Side chains at the interface of a nanobody and a DUF736 domain-containing protein

The starting design is a nanobody (VHH) that sits against its target, a DUF736 domain-containing protein, mainly through its CDR2 and CDR3 loops.

Target sequence: MADLINFIRFNDNGTLAGNIAALDFDFDITGEELNSTNPKAPVYRLYGVSPRGRKIEVGGIWRQTNQSGEEYLQLTAATPSRAFRANLGKFPGQDDDDLMTVIPWS

Starting design: DVQLVESGGGLVQPGGSLRLSCAASGFTFSRYYMGWFRQAPGKEREFIGAIFRGGGATYYAVSEKGRFTISRDNSKNTLYLQMNSLRPEDTAVYYCAATRYILGISNEGSYQYWGQGTLVTVSS

Predicted structure:
Amino acid sequence: MADLINFIRFNDNGTLAGNIAALDFDFDITGEELNSTNPKAPVYRLYGVSPRGRKIEVGGIWRQTNQSGEEYLQLTAATPSRAFRANLGKFPGQDDDDLMTVIPWS
Amino acid sequence: DVQLVESGGGLVQPGGSLRLSCAASGFTFSRYYMGWFRQAPGKEREFIGAIFRGGGATYYAVSEKGRFTISRDNSKNTLYLQMNSLRPEDTAVYYCAATRYILGISNEGSYQYWGQGTLVTVSS
Repeated sequence: MADLINFIRFNDNGTLAGNIAALDFDFDITGEELNSTNPKAPVYRLYGVSPRGRKIEVGGIWRQTNQSGEEYLQLTAATPSRAFRANLGKFPGQDDDDLMTVIPWS
Repeated sequence: DVQLVESGGGLVQPGGSLRLSCAASGFTFSRYYMGWFRQAPGKEREFIGAIFRGGGATYYAVSEKGRFTISRDNSKNTLYLQMNSLRPEDTAVYYCAATRYILGISNEGSYQYWGQGTLVTVSS
């Protein structure tokens, strides 16, 4: 896990940890389940850490449905340079259901 | 051995309320997404809603929006369903279920463990 980029791991306690990275940014994120009755709200709220070590909300993870009715997870986060959007997918070559890859939109 | 045991079902008048419980054992409860399903006589089992591992996020079937509330207590390994404003068409056997898969929480085929069910009858 220490060498991974662009991943999300869901923890047992309803939090998550991960990383988003590109050529112009690379930072770790955490997240917490979002308690909301709004069906348009994200299922997780995401946080980064500011240069002074402050926890900063940067985005969320949403459950979405494609035109075929299949569910997927979408991640959106603010980065220092730009809005970042991605889908979450199964992490290749592993059996851990709690580990997902961050697949940037391009 | 994995067990999910529902309780709290029974006879209730229309407009009444019931709280169902689902006691879990034999697995690490906090690692599982939990769901509630029901099956009325002569009908297919239908999804009611689900709750995420930490109890902070919930997802409900559109038809049940507003009357039912799902909660969980990971310290007691227990899942709950609060049902309000009950109607005769809510009469069914209610099941709790558990899955590890976040991308299938509304799909009964994704659920790995099931309870035996508790009967709720809504009648005057």

Residues are numbered sequentially along each chain, without an antibody numbering scheme, and every substitution is in the binder. The structures are computed rather than measured, as is each verdict on whether binding rises, falls or holds.

In CDR2, the binder's backbone from Arg53 to Ala57 forms hydrogen bonds with target Glu33. Binder Phe52 lies against target Glu33, Val43, Tyr44 and Arg63. In CDR3, Ile102 and Leu103 cover strand residues of the target, including Phe10, Tyr72 and Leu73. Salt bridges join binder Arg31 to target Asp12, and binder Arg53 and Arg100 to target Asp98.

Is the G55H variant predicted to be worse at binding than the starting design?

Prediction: Yes, far worse. Binder Gly55 belongs to the CDR2 stretch whose backbone holds target Glu33. With histidine there, the binder cannot be placed reliably on the target, so there are no new contacts to compare. The loop may need glycine's small size or its freedom to adopt unusual backbone angles.

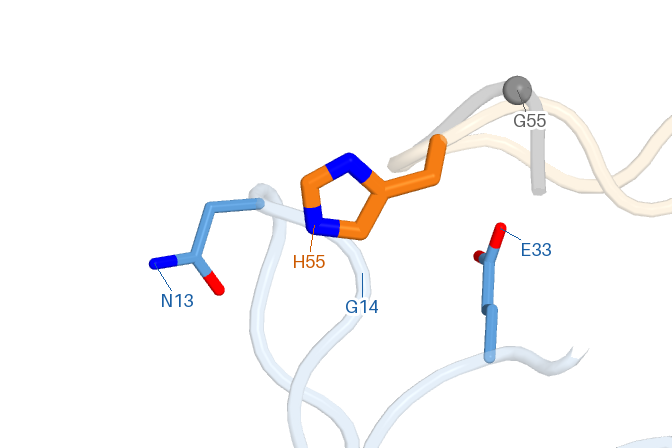
G55H is shown with the old residue in gray, the new side chain in orange, and target Asn13, Gly14 and Glu33 in blue. In every panel, a dashed line is a polar contact in that particular model; the text goes by what most predictions agree on, which may be fewer bonds.

Would one anticipate that the G56L variant binds less well than the starting design?

Prediction: No; one would anticipate much better binding. Binder Gly56 makes backbone hydrogen bonds with target Glu33 and Asn35. Leucine keeps the first and lays its side chain against both residues, probably covering surface that glycine leaves open. Elsewhere, binder Ile102 gains contact with target Met100. G56L is carried forward in the best design so far.

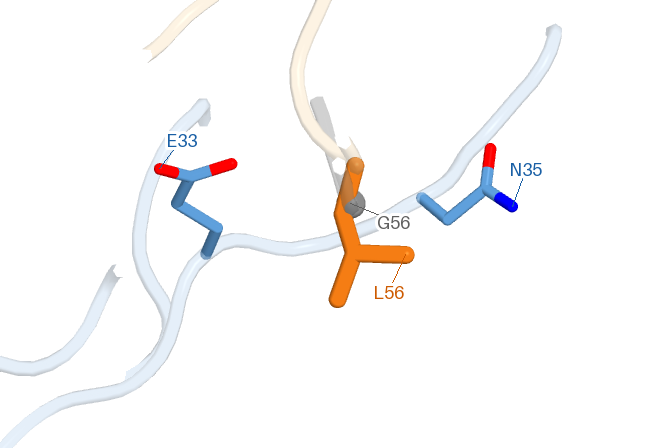
G56L is shown with target Glu33 and Asn35.

Briefly: what is I102A expected to do to binding?

Prediction: Impair it greatly. Binder Ile102 rests on a hydrophobic patch formed by target Phe10, Leu73 and Met100, whereas alanine reaches only Phe10. New backbone hydrogen bonds from binder Gly104 and Ile105 to target Glu71 apparently cannot make up for the lost nonpolar contact.

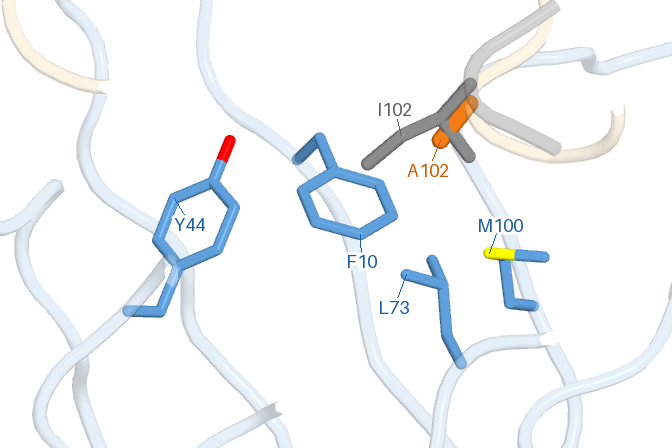
I102A is shown with target Phe10, Tyr44, Leu73 and Met100.

Is modelled binding lower or higher after I105W?

Prediction: Much lower than for the best design so far. Binder Ile105, in CDR3, touches target Arg63. Tryptophan keeps that contact, extends to target Glu71 and Leu73, and hydrogen-bonds to Glu71. These added contacts do not explain the decline. The bulky ring may shift how the binder sits, since contacts in CDR2 also change.

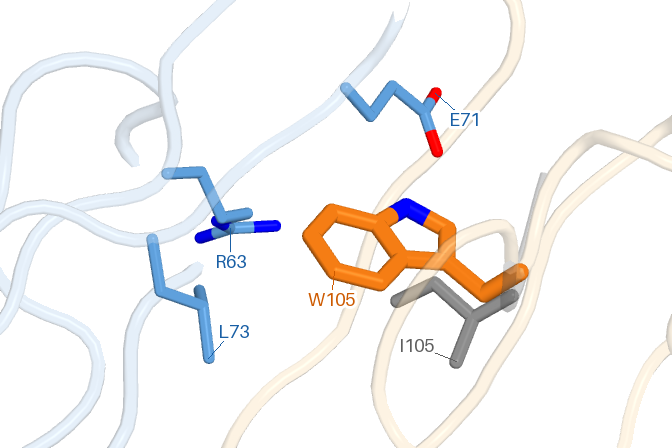
I105W is shown with target Arg63, Glu71 and Leu73.

Do R53K and I105L together favor or disfavor computed binding?

Prediction: They favor it. Like arginine, binder Lys53 forms salt bridges with target Asp12 and Asp98 and a hydrogen bond to the backbone of target Phe10, but it leans on Asp12 instead of Phe10. Binder Leu105 trades isoleucine's contact with target Arg63 for a backbone hydrogen bond to target Glu71. Neither substitution can be credited alone, and both join G56L in the best design so far.

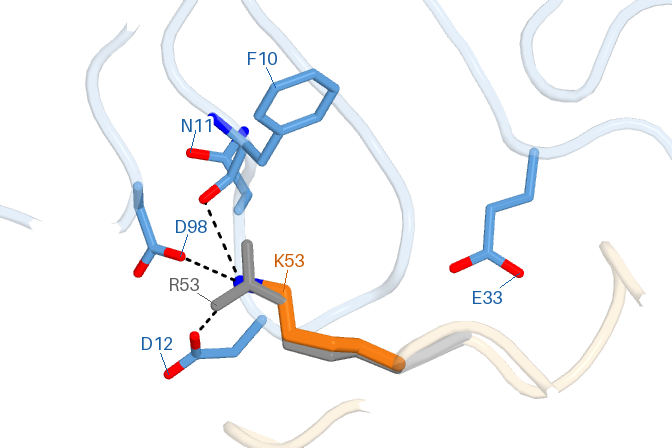
R53K is shown with target Phe10, Asn11, Asp12, Glu33 and Asp98.

Is F52M predicted to be a gain-of-affinity substitution?

Prediction: No, affinity is about unchanged. Binder Phe52 lies against target Glu33, Val43 and Tyr44, and methionine retains the first two. Its flexible, nonpolar chain seems an adequate substitute for the ring on these strands. The design keeps phenylalanine.

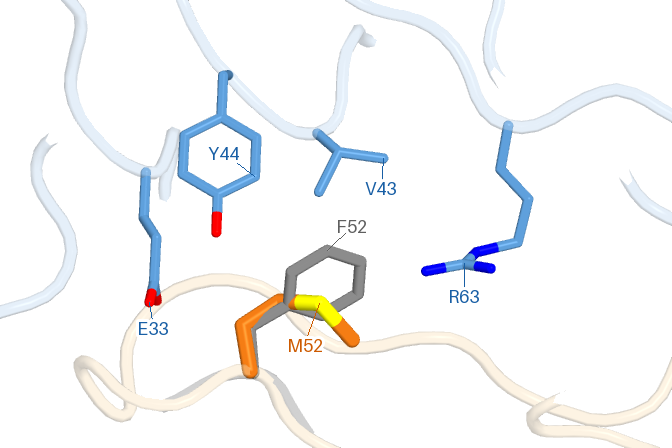
F52M is shown with target Glu33, Val43, Tyr44 and Arg63.

Is the Y101R variant computed to be worse at binding than the best design so far?

Prediction: No, they are comparable. Binder Tyr101 rests against Asp97 in a target loop, while arginine only grazes it. Opposite charges might suggest a salt bridge, but none appears, and the tyrosine contact seems to matter little. Y101R is not kept.

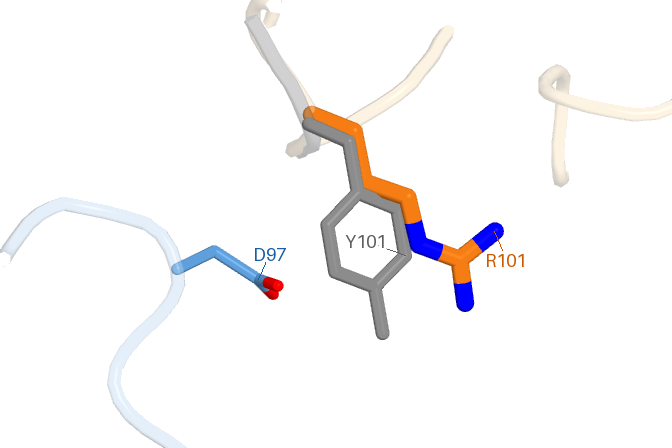
Y101R is shown with target Asp97.

Would one anticipate that the F52I variant binds less well than the best design so far?

Prediction: Yes, much weaker binding is anticipated. Isoleucine touches target Glu33, Val43 and Tyr44 just as phenylalanine does, but neighboring binder Lys53 loses its backbone hydrogen bond to Glu33. Because methionine is tolerated, the missing ring is an unlikely explanation. Isoleucine branches close to the backbone, which may distort the loop.

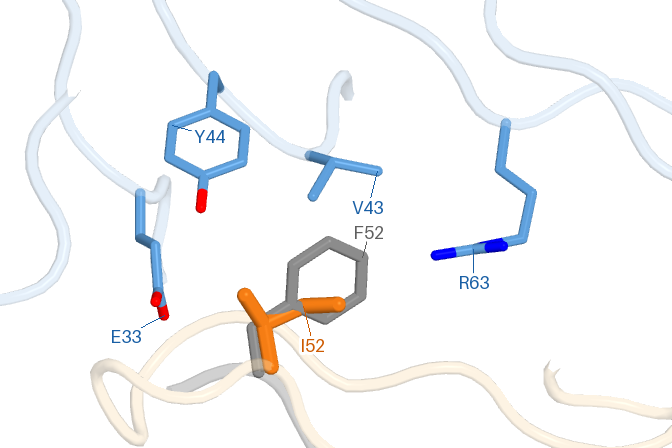
F52I is shown with target Glu33, Val43, Tyr44 and Arg63.

Briefly: what effect does L56R have on predicted binding?

Prediction: Essentially none. Arginine gives up leucine's contact with target Asn35 and hydrogen-bonds to the backbone of target Asn13 and Gly14. Both side chains lie along target Glu33, suggesting that covering this residue is what they offer over glycine. Leucine stays.

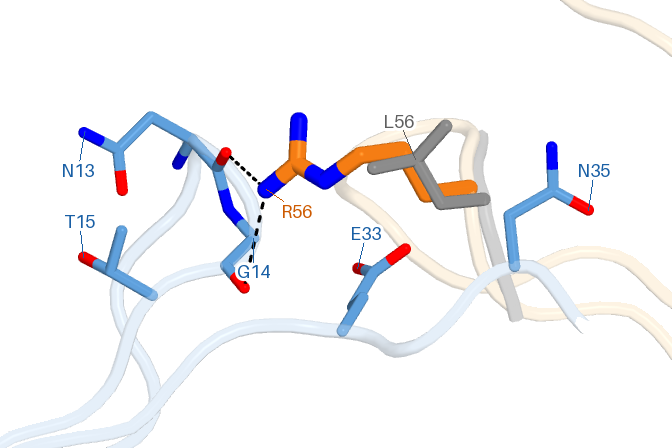
L56R is shown with target Asn13, Gly14, Thr15, Glu33 and Asn35.

Is computed binding lower or higher after S30Y?

Prediction: Neither; it is essentially the same. Binder Ser30, in CDR1, scarcely reaches target Asp12. Tyrosine makes fuller contact, but a ring against this charged loop residue appears to add little, and serine is retained.

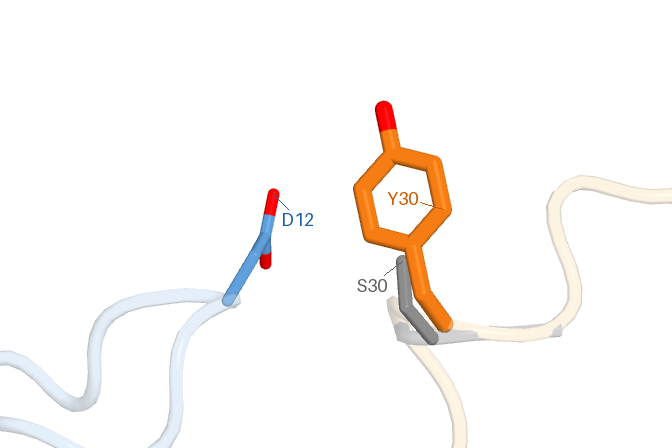
S30Y is shown with target Asp12.

Does S30F favor or disfavor modelled binding?

Prediction: It does neither. Phenylalanine also settles against target Asp12, which serine only brushes. With or without a hydroxyl, then, an aromatic ring here offers no evident advantage.

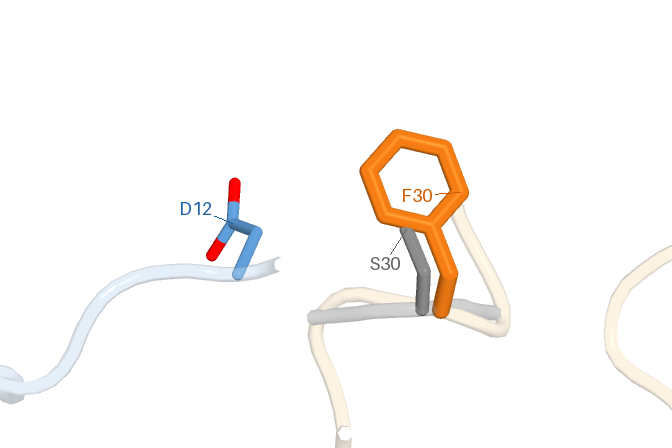
S30F is shown with target Asp12.

Is S30R expected to be a gain-of-affinity substitution?

Prediction: No, affinity stays about the same. Arginine meets target Asp12 more fully than serine does, yet forms no salt bridge. Such similar results for small, aromatic and charged side chains suggest that binder position 30 lies at a permissive edge of the interface.

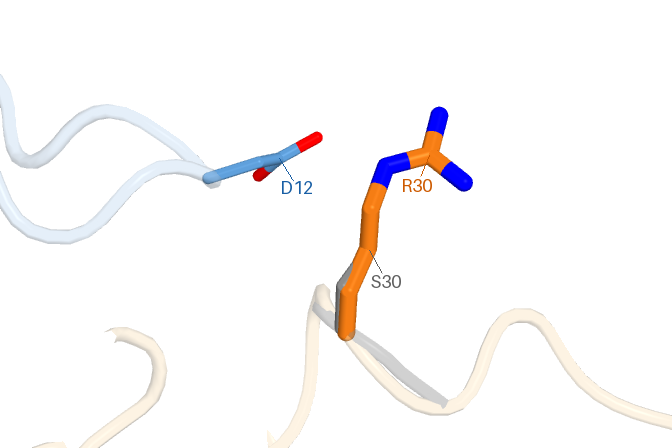
S30R is shown with target Asp12.

Is the G54L variant predicted to be worse at binding than the best design so far?

Prediction: Yes, far worse. Leucine preserves glycine's backbone hydrogen bond to target Glu33 and adds side-chain contact with target Asn13, Gly14 and Glu33. However, binder Lys53 loses its hydrogen bond to target Phe10 and its close fit against Asp12. The added bulk probably pushes this neighbor out of place.

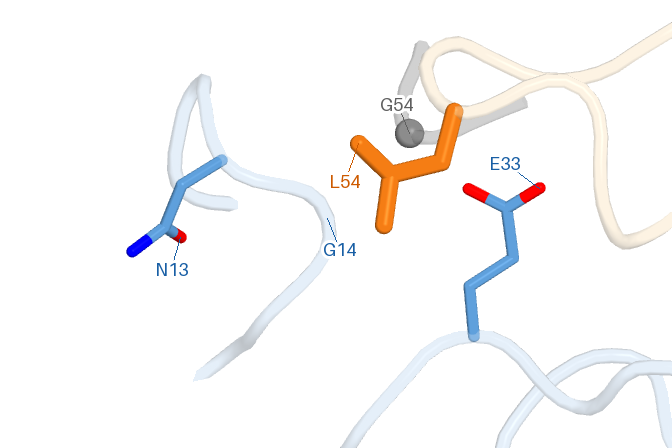
G54L is shown with target Asn13, Gly14 and Glu33.

Would one anticipate that a design with K53R and Y101S binds less well than the best design so far?

Prediction: Yes, weaker binding is anticipated. Binder Arg53 keeps lysine's salt bridges and adds a hydrogen bond to the backbone of target Asn11. Binder Ser101 loses tyrosine's contact with target Asp97 and finds no lasting replacement. The result fits a preference for lysine at 53, a cost of shortening residue 101, or both.

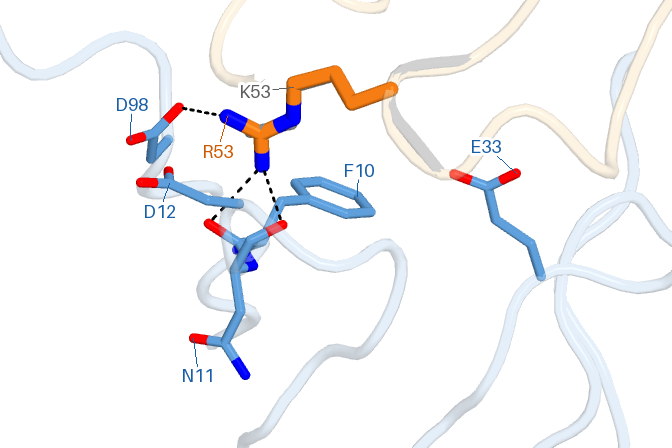
K53R is shown with target Phe10, Asn11, Asp12, Glu33 and Asp98.

Briefly: what are G54N and Y101K together expected to do to binding?

Prediction: Impair it greatly. Binder Asn54 keeps the backbone bond to target Glu33 and presses its side chain against that residue, while binder Lys101 touches target Asp97 as tyrosine does. Binder Lys53 loses its salt bridge to target Asp12. The resemblance to G54L points toward position 54, although this pair does not isolate it.

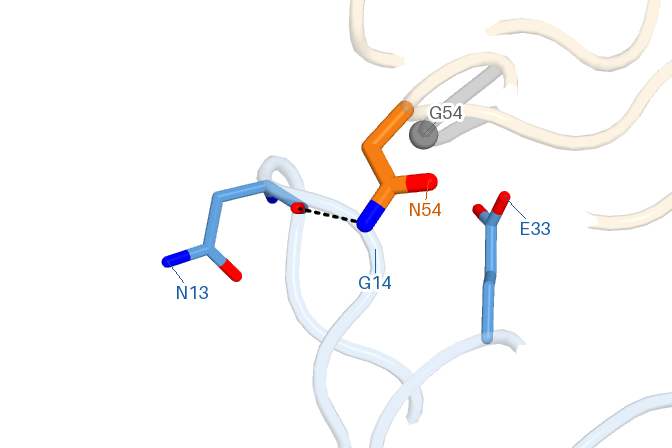
G54N is shown with target Asn13, Gly14 and Glu33.

Is modelled binding lower or higher after L103M?

Prediction: Neither; it is much the same. At this CDR3 position, leucine and methionine both cover target Tyr72, Leu73 and Met100. The patch seems to accept either of these similarly sized nonpolar side chains, and leucine remains.

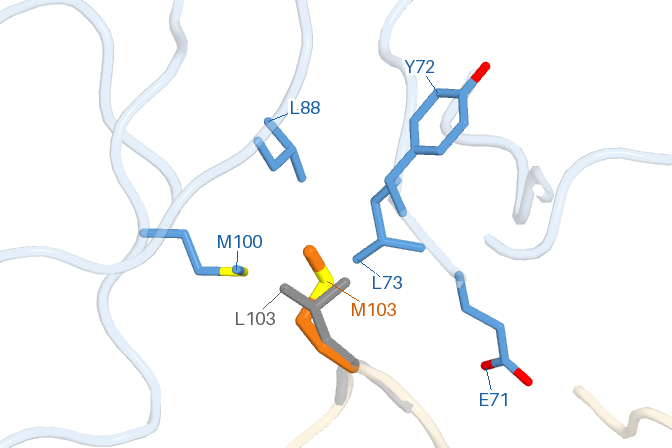
L103M is shown with target Glu71, Tyr72, Leu73, Leu88 and Met100.

Does F52Y favor or disfavor computed binding?

Prediction: It favors binding. Tyrosine preserves the ring's contacts with target Glu33, Val43 and Tyr44 and adds a hydrogen bond to target Arg63. Binder Ile102 also gains a backbone hydrogen bond to Arg63, and binder Leu105 comes to rest against it. The hydroxyl may help hold that arginine where CDR3 can engage it. F52Y is kept.

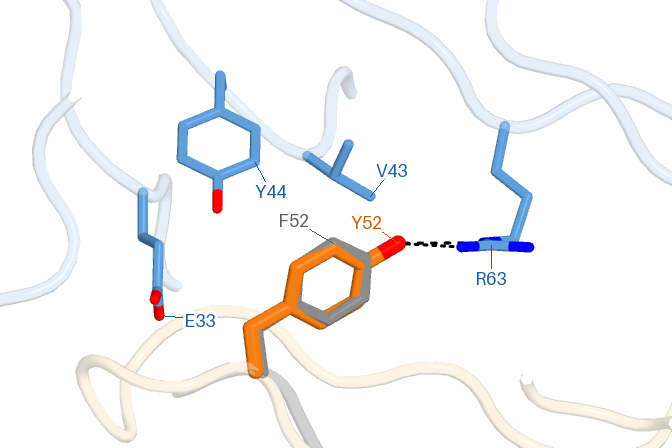
F52Y is shown with target Glu33, Val43, Tyr44 and Arg63.

The best design overall carries F52Y, R53K, G56L and I105L. It is predicted to bind far better than the starting design, and its interface is modelled with confidence.

Final design: DVQLVESGGGLVQPGGSLRLSCAASGFTFSRYYMGWFRQAPGKEREFIGAIYKGGLATYYAVSEKGRFTISRDNSKNTLYLQMNSLRPEDTAVYYCAATRYILGLSNEGSYQYWGQGTLVTVSS

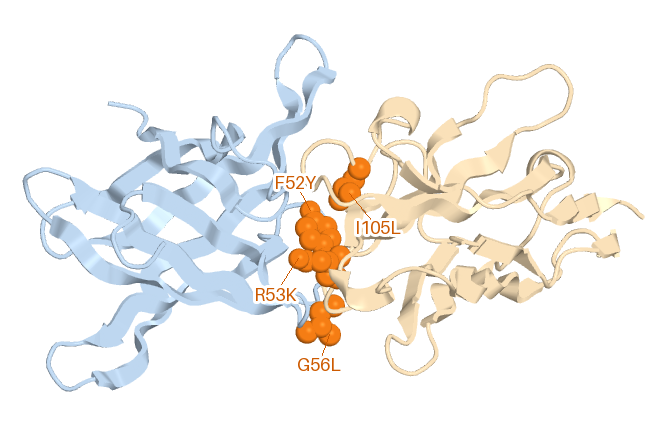
The whole final complex is shown with the target in pale blue, the binder in pale orange, and the side chains that differ from the start as orange spheres.

Against this target, the predictions favor a CDR2 whose backbone, from position 53 to 57, holds target Glu33. Within that loop they favor glycine at 54 and 55, and a side chain at 56 long enough to lie along Glu33, such as leucine or arginine. Tyrosine fares best at binder position 52, where it combines strand contact with a hydrogen bond to target Arg63. A positive side chain at 53 pairs with target Asp12 and Asp98, with lysine favored in combination with binder Leu105.

In CDR3, the predictions favor substantial nonpolar side chains over target Phe10, Tyr72, Leu73 and Met100: isoleucine at 102, and leucine or methionine at 103. Binder position 30 tolerates every replacement tried, and 101 accepts arginine. The changes to avoid are larger residues at 54 or 55, isoleucine at 52, alanine at 102 and tryptophan at 105. Some of these touch more of the target and still lower predicted binding, so a new contact is best judged alongside what happens to the rest of the interface.